Tuning a minibinder against uridine phosphorylase

The surface covered on this uridine phosphorylase from Lactobacillales is an exposed strand edge flanked by helices, largely hydrophobic and bordered by acidic side chains. A 78-residue minibinder lays its third strand along that edge and rests its helices on either side.

Target sequence: MRELVLAQAAATNSNIIRNDWPQYDFPQIASFNLLDKAYHIAKDLGMTTHVGNVLSSDVFYSNYYEKNIELGKWGVKAVEMEAAALYYLAAQHQVDALAIMTISDSLVNPDEDTTAEERQNTFTDMMKVGLETLISD

Starting binder sequence: MKVFVFLDLSDNFALAIKKGGKKRVIGIIDDGEASYEEIEKAIELAEEKGLEPYSNFDDIDLEEIIEEVEEILEELEK

In silico complex, binder last:
């Protein structure tokens, strides 16, 4: 199963933004240029892409199974720990950024297991999309 | 063309390049299981595409990766 999540936006449950920007809701979004390229590159490689919001969470060790199901109903595509920080830092440094991740971190199919072979193939797919997106015109 | 392949402290990948005067960074979030073997695979894939990979095998945090890419690119362009 060749699927990717493209983080169009990244929510955060940390204070990273409010520490620098009190009273602001400064959205953490991907560079449209990179997102658009990655989407089409992934499709040209025969992959299924899930584009949308992700949650960058600093709380991964608690029982959030039910919470993750509810996040999926709100359209959150994945829970991970870095995308919001990447987009925040990219804005600070005027850098174009995109985060991509596997379905194994996704909320689209929360009950599916992955094999070791599937994880290796998914890594290669992510690298191919990432490298081709970086070099695209 | 140089492409940067870094590990961050959470064992994910950052791929970076400067193209047309713009810096680009792609985070590859791999469930925190990145390894030296995966860096070598990423380097092989970059070479297959005709790129010139550069990798720092030390774990650094994401902010340091962004700052270091900018500094390295400036030095290489001199």
């Amino acid at each position: 199963m060749r699927e990717l999540v493209l983080a169009q936006a990244a929510a955060t449950n940390s204070n990273i933004i409010r520490n620098d920007w009190p009273q602001y809701d400064f959205p953490q979004i991907a560079s449209f240029n990179l997102l658009d390229k990655a989407y089409h590159i992934a499709k040209d490689l025969g992959m299924t892409t899930h584009v949308g919001n992700v949650l960058s969470s600093d709380v991964f060790y608690s029982n959030y199974y039910e919470k993750n199901i509810e996040l999926g109903k709100w359209g959150v595509k994945a829970v991970e720990m870095e995308a919001a920080a990447l987009y925040y830092l990219a804005a600070q440094h005027q850098v174009d950024a995109l985060a991509i991740m596997t379905i194994s971190d996704s909320l689209v199919n929360p009950d599916e297991d992955t094999t070791a072979e599937e994880r290796q193939n998914t890594f290669t797919d992510m690298m191919k999309v990432g490298l081709e997106t970086l070099i695209s015109d | 063309m140089k492409v940067f392949v870094f590990l961050d402290l959470s064992d994910n990948f950052a791929l970076a390049i400067k193209k047309g005067g713009k810096k680009r960074v792609i985070g590859i979030i791999d469930d925190g299981e990145a390894s030296y073997e995966e860096i070598e695979k990423a380097i092989e894939l970059a070479e297959e595409k005709g790129l010139e990979p550069y990798s720092n095998f030390d774990d650094i945090d994401l902010e340091e990766i962004i700052e270091e890419v900018e500094e390295i690119l400036e030095e290489l362009e001199k």

Binder residues 23 to 29 pair through backbone hydrogen bonds with target Asp96, Leu98 and Ile100. The binder's sheet and first helix cover the target helix carrying Phe123, Met127 and Leu134, while its second helix meets target Leu86, Leu89 and His93. Every structure and every effect on binding here is computed, not measured. Each mutant is made from the current lead, initially the starting binder, and compared with it.

I only have budget for mutants that improve binding. Does I28T/E33A/E38F/K41N qualify?

Result: It doesn't; predicted binding goes down. On the pairing strand, binder Ile28 touches target Ile100, Met126 and Met127, and the smaller, more polar threonine loses Met127. Binder Phe38 keeps the glutamate's contact with target Phe123, while positions 33 and 41 have little contact before or after. Thinner hydrophobic packing is a plausible cause, though no mutation is isolated.

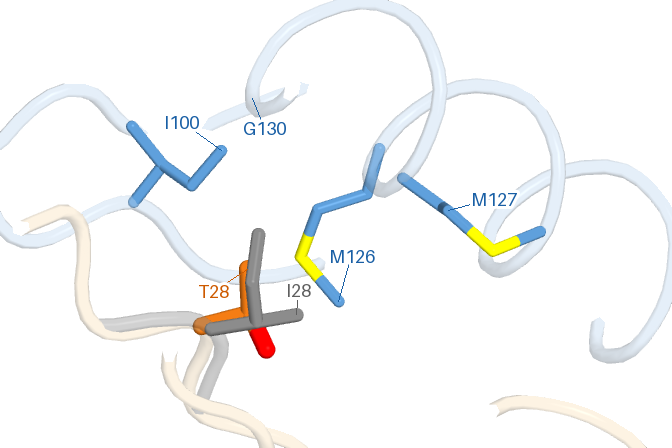
I28T beside target Ile100, Met126, Met127 and Gly130, with the old side chain gray, the new one orange and target residues blue. Each close-up shows one of several predicted models, with close polar atoms joined by dashes; the text follows the consensus of the predictions, so the two can differ.

If I introduce I66Y, does binding go down?

Result: No, it is predicted to hold about steady, and the lead is unchanged. Ile66, in the binder's second helix, rests against target Leu89 and His93, whereas the tyrosine finds no lasting partner. Those isoleucine contacts therefore seem dispensable here.

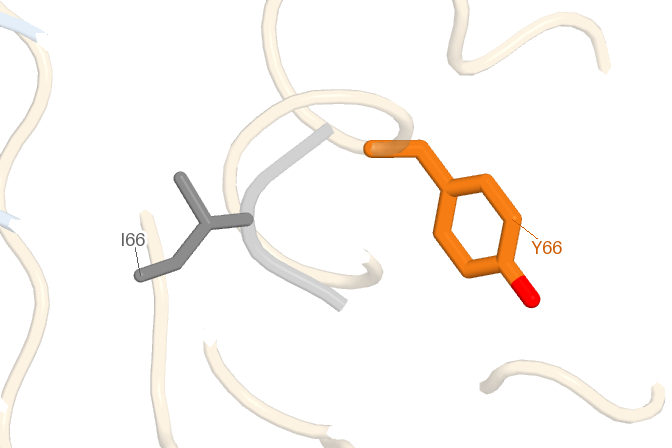
I66Y, with the old binder laid onto the new pose and no target residue near enough to draw.

Does I26D/E38G/L45A/E67R sacrifice binding strength?

Result: Yes, predicted strength falls sharply. The mutant cannot be placed reliably, so only the old contacts offer clues. Binder Ile26 lies against target Gly130, Thr133 and Leu134, where burying a charged aspartate would probably be costly. E38G and L45A also strip side chains that meet target Phe123 and Met127.

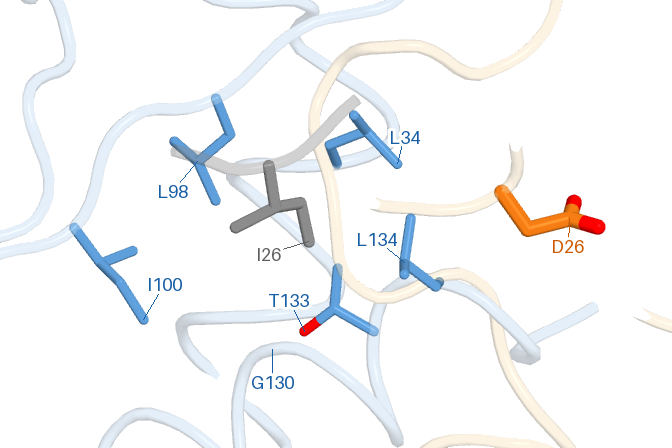
I26D laid onto the earlier pose, among target Leu34, Leu98, Ile100, Gly130, Thr133 and Leu134.

Is D8Y likely to strengthen binding?

Result: Yes, predicted binding improves, and this mutant becomes the current lead. Asp8, in the binder's first strand, holds a negative charge near target Glu82. Neutral tyrosine packs against that glutamate instead, and binder Leu9 joins it. The gain probably reflects relief of repulsion, perhaps helped by the packing.

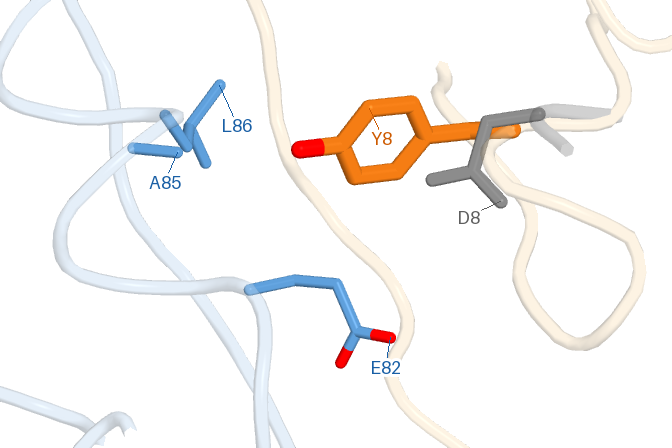
D8Y beside target Glu82, Ala85 and Leu86.

Can L15Q/R24W/D31E/L51A be regarded as beneficial for engaging the target?

Result: No, it is predicted to be highly detrimental, and no dependable bound arrangement emerges. In the lead, binder Leu15 sits among target Met127, Gly130, Leu131 and Leu134, a greasy setting ill suited to glutamine. Binder Arg24 hydrogen-bonds to the backbone of target Leu134 and Ser136, which tryptophan is unlikely to reproduce. The other two mutations may also contribute.

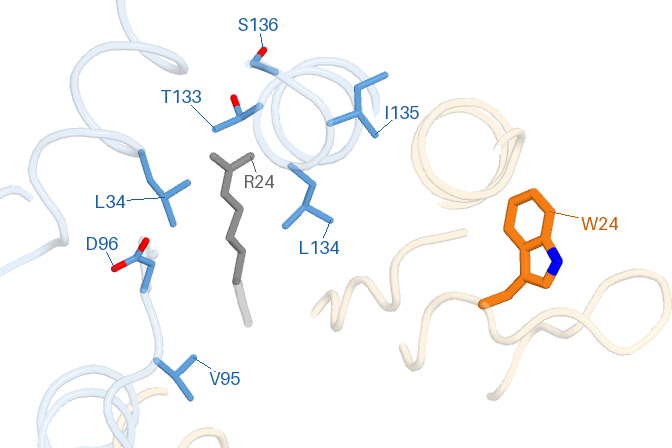
R24W laid onto the earlier pose, near target Leu34, Asp96, Leu134 and Ser136.

Does M1F/F13L/D31S/L51M earn a place in a budget reserved for improvements?

Result: It doesn't; modelled binding drops steeply. In a binder loop, Ser31 gives up the aspartate's salt bridge to target Arg119 and hydrogen bond to Ser104, making a backbone hydrogen bond to target Asp105 instead. Binder Leu13 and Met51 actually add hydrophobic contacts, while Lys19 and Lys22 lose some packing. The contacts do not readily explain so large a drop.

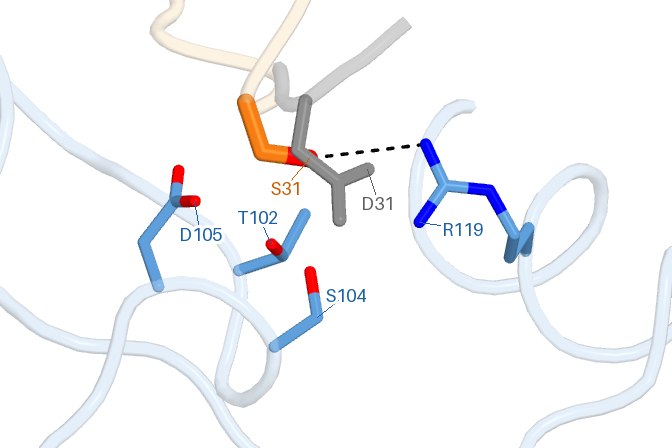
D31S beside target Thr102, Ser104, Asp105 and Arg119.

So if I introduce I28Y/I29G/E38D/I66E, does binding go down?

Result: Yes, predicted binding drops. Binder Tyr28 newly reaches target Gly130 and hydrogen-bonds to the Met127 backbone. However, binder Gly29 loses packing against target Glu80 and Met101 and a backbone bond to Thr102, and binder Glu66 loses target His93. A flexible glycine may loosen the pairing strand enough to outweigh any benefit next door.

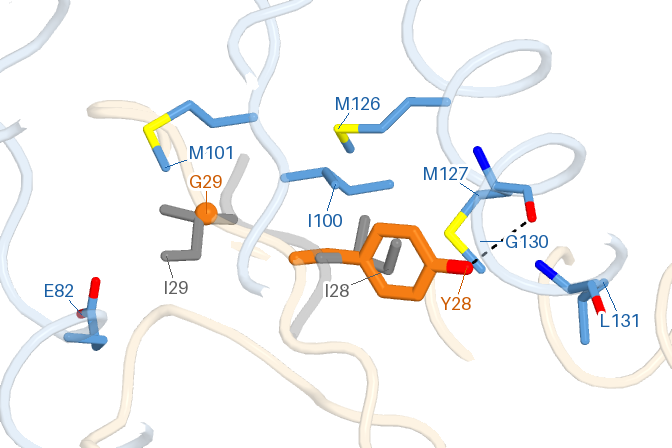
I29G and I28Y near target Ile100, Met101, Met126, Met127 and Gly130.

Does G27Q cost any binding strength?

Result: No, computed strength is roughly preserved, and the lead keeps its glycine. Binder Gln27 retains the backbone bonds to target Leu98 and Ile100 and reaches Leu86, while binder Tyr8 slips off target Glu82. There appears to be room for a side chain here, with no net reward for this one.

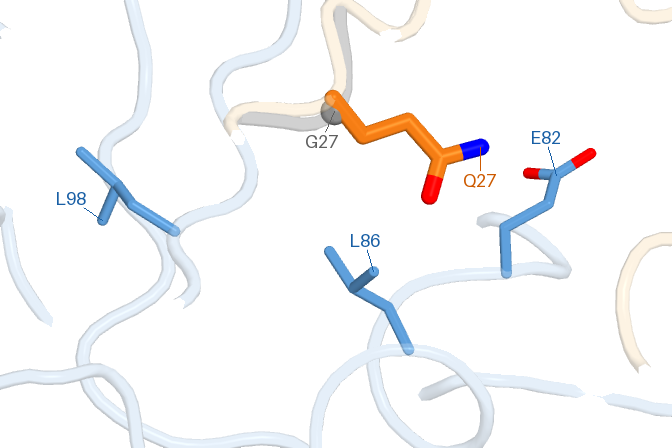
G27Q beside target Glu82, Leu86 and Leu98.

Is N12Q/K19T/K23R/V25A likely to strengthen binding?

Result: No, it is expected to weaken it greatly. Binder Thr19 loses the lysine's salt bridge to target Asp137 and hydrogen bond to the Ile135 backbone. Binder Ala25 stays paired but no longer reaches target Val95, and binder Gln12 trades a hydrogen bond to target Glu82 for simple contact. New bonds, including one from binder Arg23 to the target His93 backbone, apparently cannot compensate.

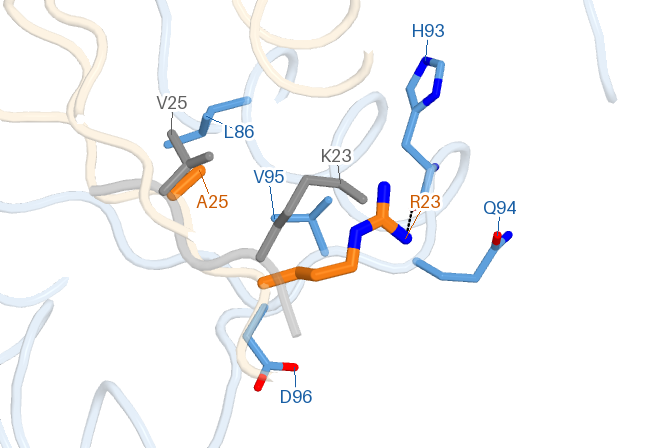
V25A and K23R near target Leu86, His93, Gln94, Val95 and Asp96.

Can V25S be regarded as beneficial?

Result: No, it is detrimental to predicted binding. Binder Ser25 keeps the backbone bonds to target Asp96 and Leu98 but loses the valine's contact with target Val95. This single mutation suggests that the side chain matters as well as the pairing: valine offers a nonpolar surface and naturally favors a strand.

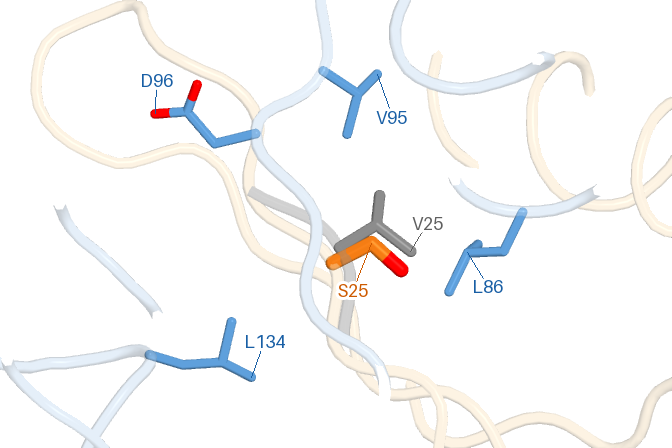
V25S beside target Leu86, Val95, Asp96 and Leu134.

If I can only pay for stronger binders, does I29T/E38K/L45V/E63V qualify?

Result: It doesn't; computed binding declines. Binder Thr29 keeps its backbone bonds and its contact with target Met101 but loses Glu80. Binder Val63 only grazes target Leu89, while positions 38 and 45 retain their partners. The salt bridge from binder Asp31 to target Arg119 also goes, so several losses may add up.

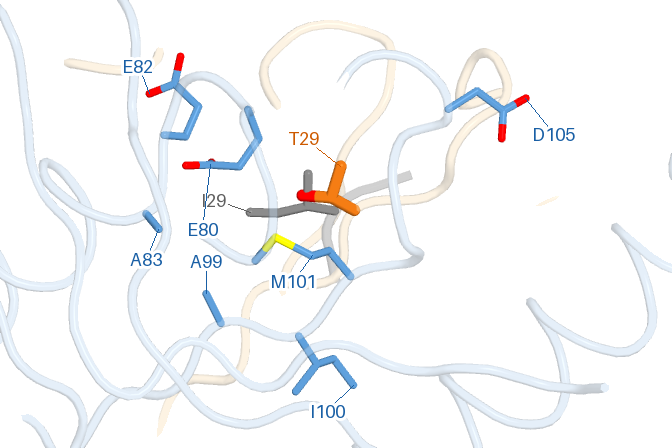
I29T near target Glu80, Ala83, Ile100 and Met101.

If I introduce K19R/I26M/A42S/L45Q, does binding go down?

Result: Yes, it is predicted to fall a long way. Binder Arg19 keeps the charge yet loses the salt bridge to target Asp137. In the first helix, binder Gln45 gives up the leucine's packing against target Met127 and Lys128, and binder Ser42 puts a hydroxyl beside that methionine. Binder Met26 keeps its contacts and adds target Leu98, so the damage may lie with the other mutations.

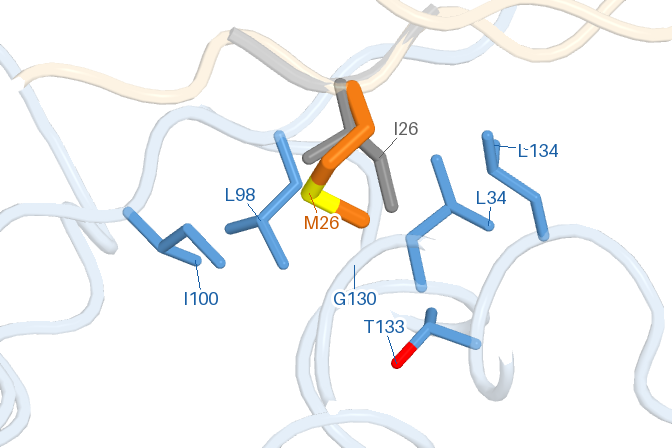
I26M among target Leu34, Leu98, Ile100, Gly130, Thr133 and Leu134.

Does E38D/K41Y/L51Y/E63D sacrifice binding strength?

Result: Yes, modelled strength is reduced. Binder Asp38 swaps contact with target Phe123 for a hydrogen bond to Thr124, and binder Tyr41 meets target Lys128. Meanwhile, binder Leu45 loses target Met127 and Lys128, and binder Ala46 loses target Leu131. The first helix seems to settle differently, at the expense of its hydrophobic contacts.

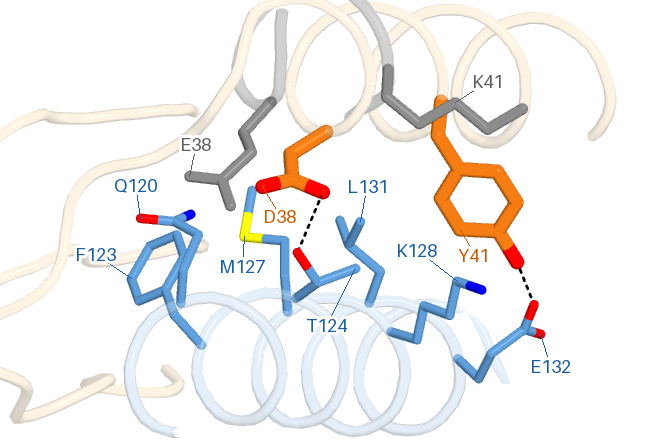
E38D and K41Y near target Phe123, Thr124, Met127 and Lys128, with the old binder laid onto the new pose.

Is M1I/L15I/I28A/L62W likely to strengthen binding?

Result: No, much weaker binding is predicted. Binder Ala28 reaches only target Met126, losing Ile100 and Met127. Binder Ile15 loses target Gly130, and binder Trp62 lacks the leucine's contact with target Leu86. An underfilled centre is a reasonable explanation, although the effects cannot be separated.

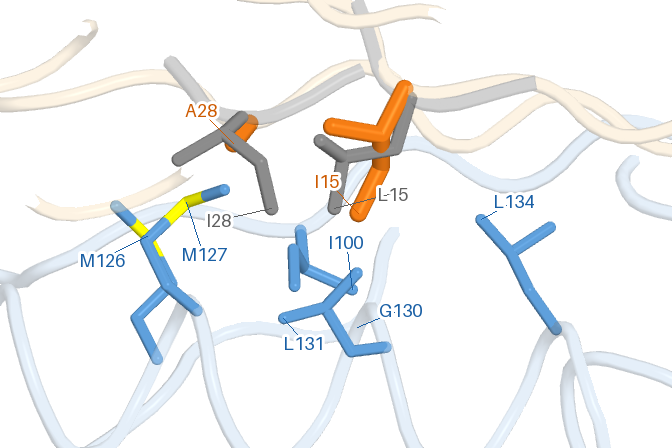
L15I and I28A near target Ile100, Met126, Met127, Gly130, Leu131 and Leu134.

Can V25N be counted as beneficial for engaging the target?

Result: No, it is predicted to be severely detrimental. The binder finds no convincing placement, so its new contacts are unknown. Asparagine is polar and a poor strand former, and may disturb both the packing against target Val95 and the adjoining backbone pairing.

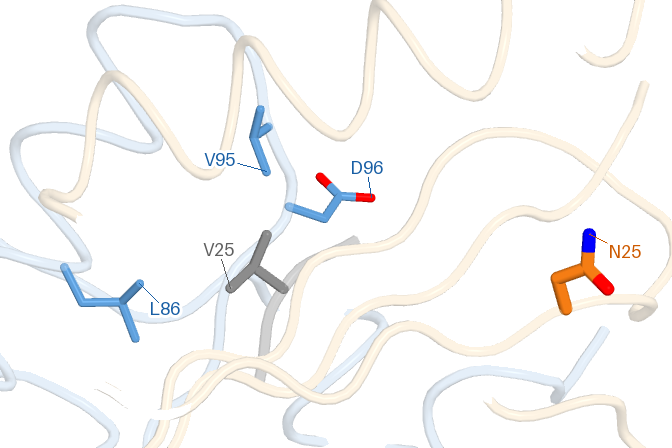
V25N laid onto the earlier pose, beside target Leu86, Val95 and Asp96.

My budget covers only mutants that improve binding. Does F13L/I28F/D30S/I66Y qualify?

Result: It qualifies; predicted binding goes up, and it becomes the current lead. Binder Phe28 keeps target Ile100, Met126 and Met127 and extends to Gly130, whose lack of a side chain may leave room for a ring. Binder Tyr66 now nestles against target Leu89, Ala90, His93 and Val95 and hydrogen-bonds to the Leu86 backbone. Binder Leu13 adds target Met127, while binder Ser30 makes only glancing contact. I66Y alone is neutral in the starting binder, so its fit may depend on other mutations, and none can take sole credit.

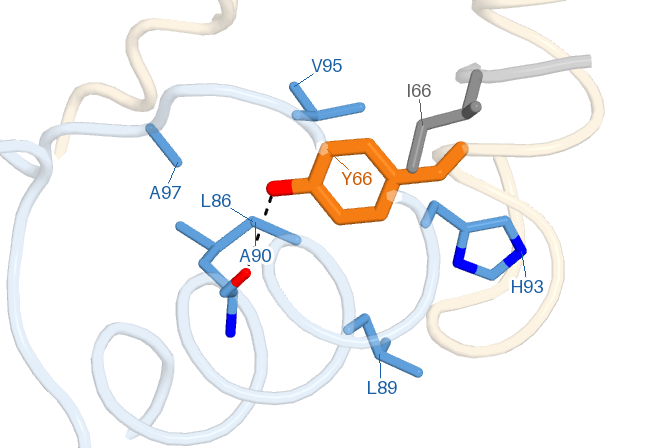
I66Y beside target Leu86, Leu89, Ala90, His93, Val95 and Ala97.

The best design overall carries D8Y/F13L/I28F/D30S/I66Y. It is predicted to bind far better than the start, with a confidently modelled interface.

Final binder sequence: MKVFVFLYLSDNLALAIKKGGKKRVIGFISDGEASYEEIEKAIELAEEKGLEPYSNFDDIDLEEIYEEVEEILEELEK

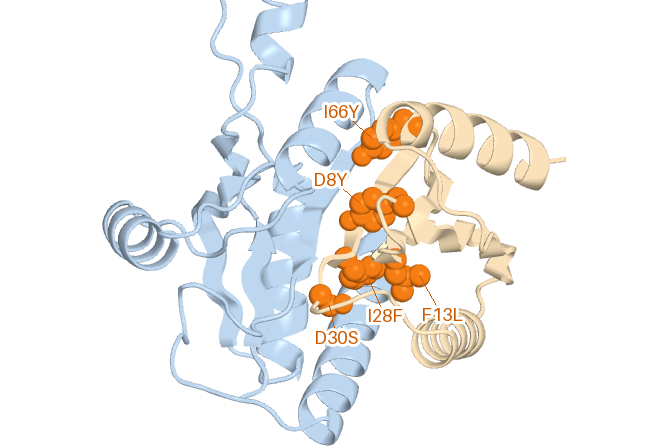
The final complex, with the target pale blue, the binder pale orange and side chains that differ from the start as orange spheres.

What does this target want from a binder? The predictions favor a strand paired along target Asp96 to Thr102, with hydrophobic side chains at binder positions 25, 26, 28 and 29. Valine at 25 has the most direct support, and the best design has isoleucine at 26 and 29 and phenylalanine at 28. They also favor neutral tyrosine over aspartate at binder position 8, beside target Glu82.

On the less direct evidence of combined mutations, the predictions favor binder Leu15 and Leu45 against the target's Met127 helix, binder Lys19 by target Asp137, and binder Tyr66 where it can settle beside target Leu89 and His93. They argue against placing an acid near target Glu82, shrinking the pairing strand's hydrophobic side chains, or putting polar groups into the hydrophobic centre.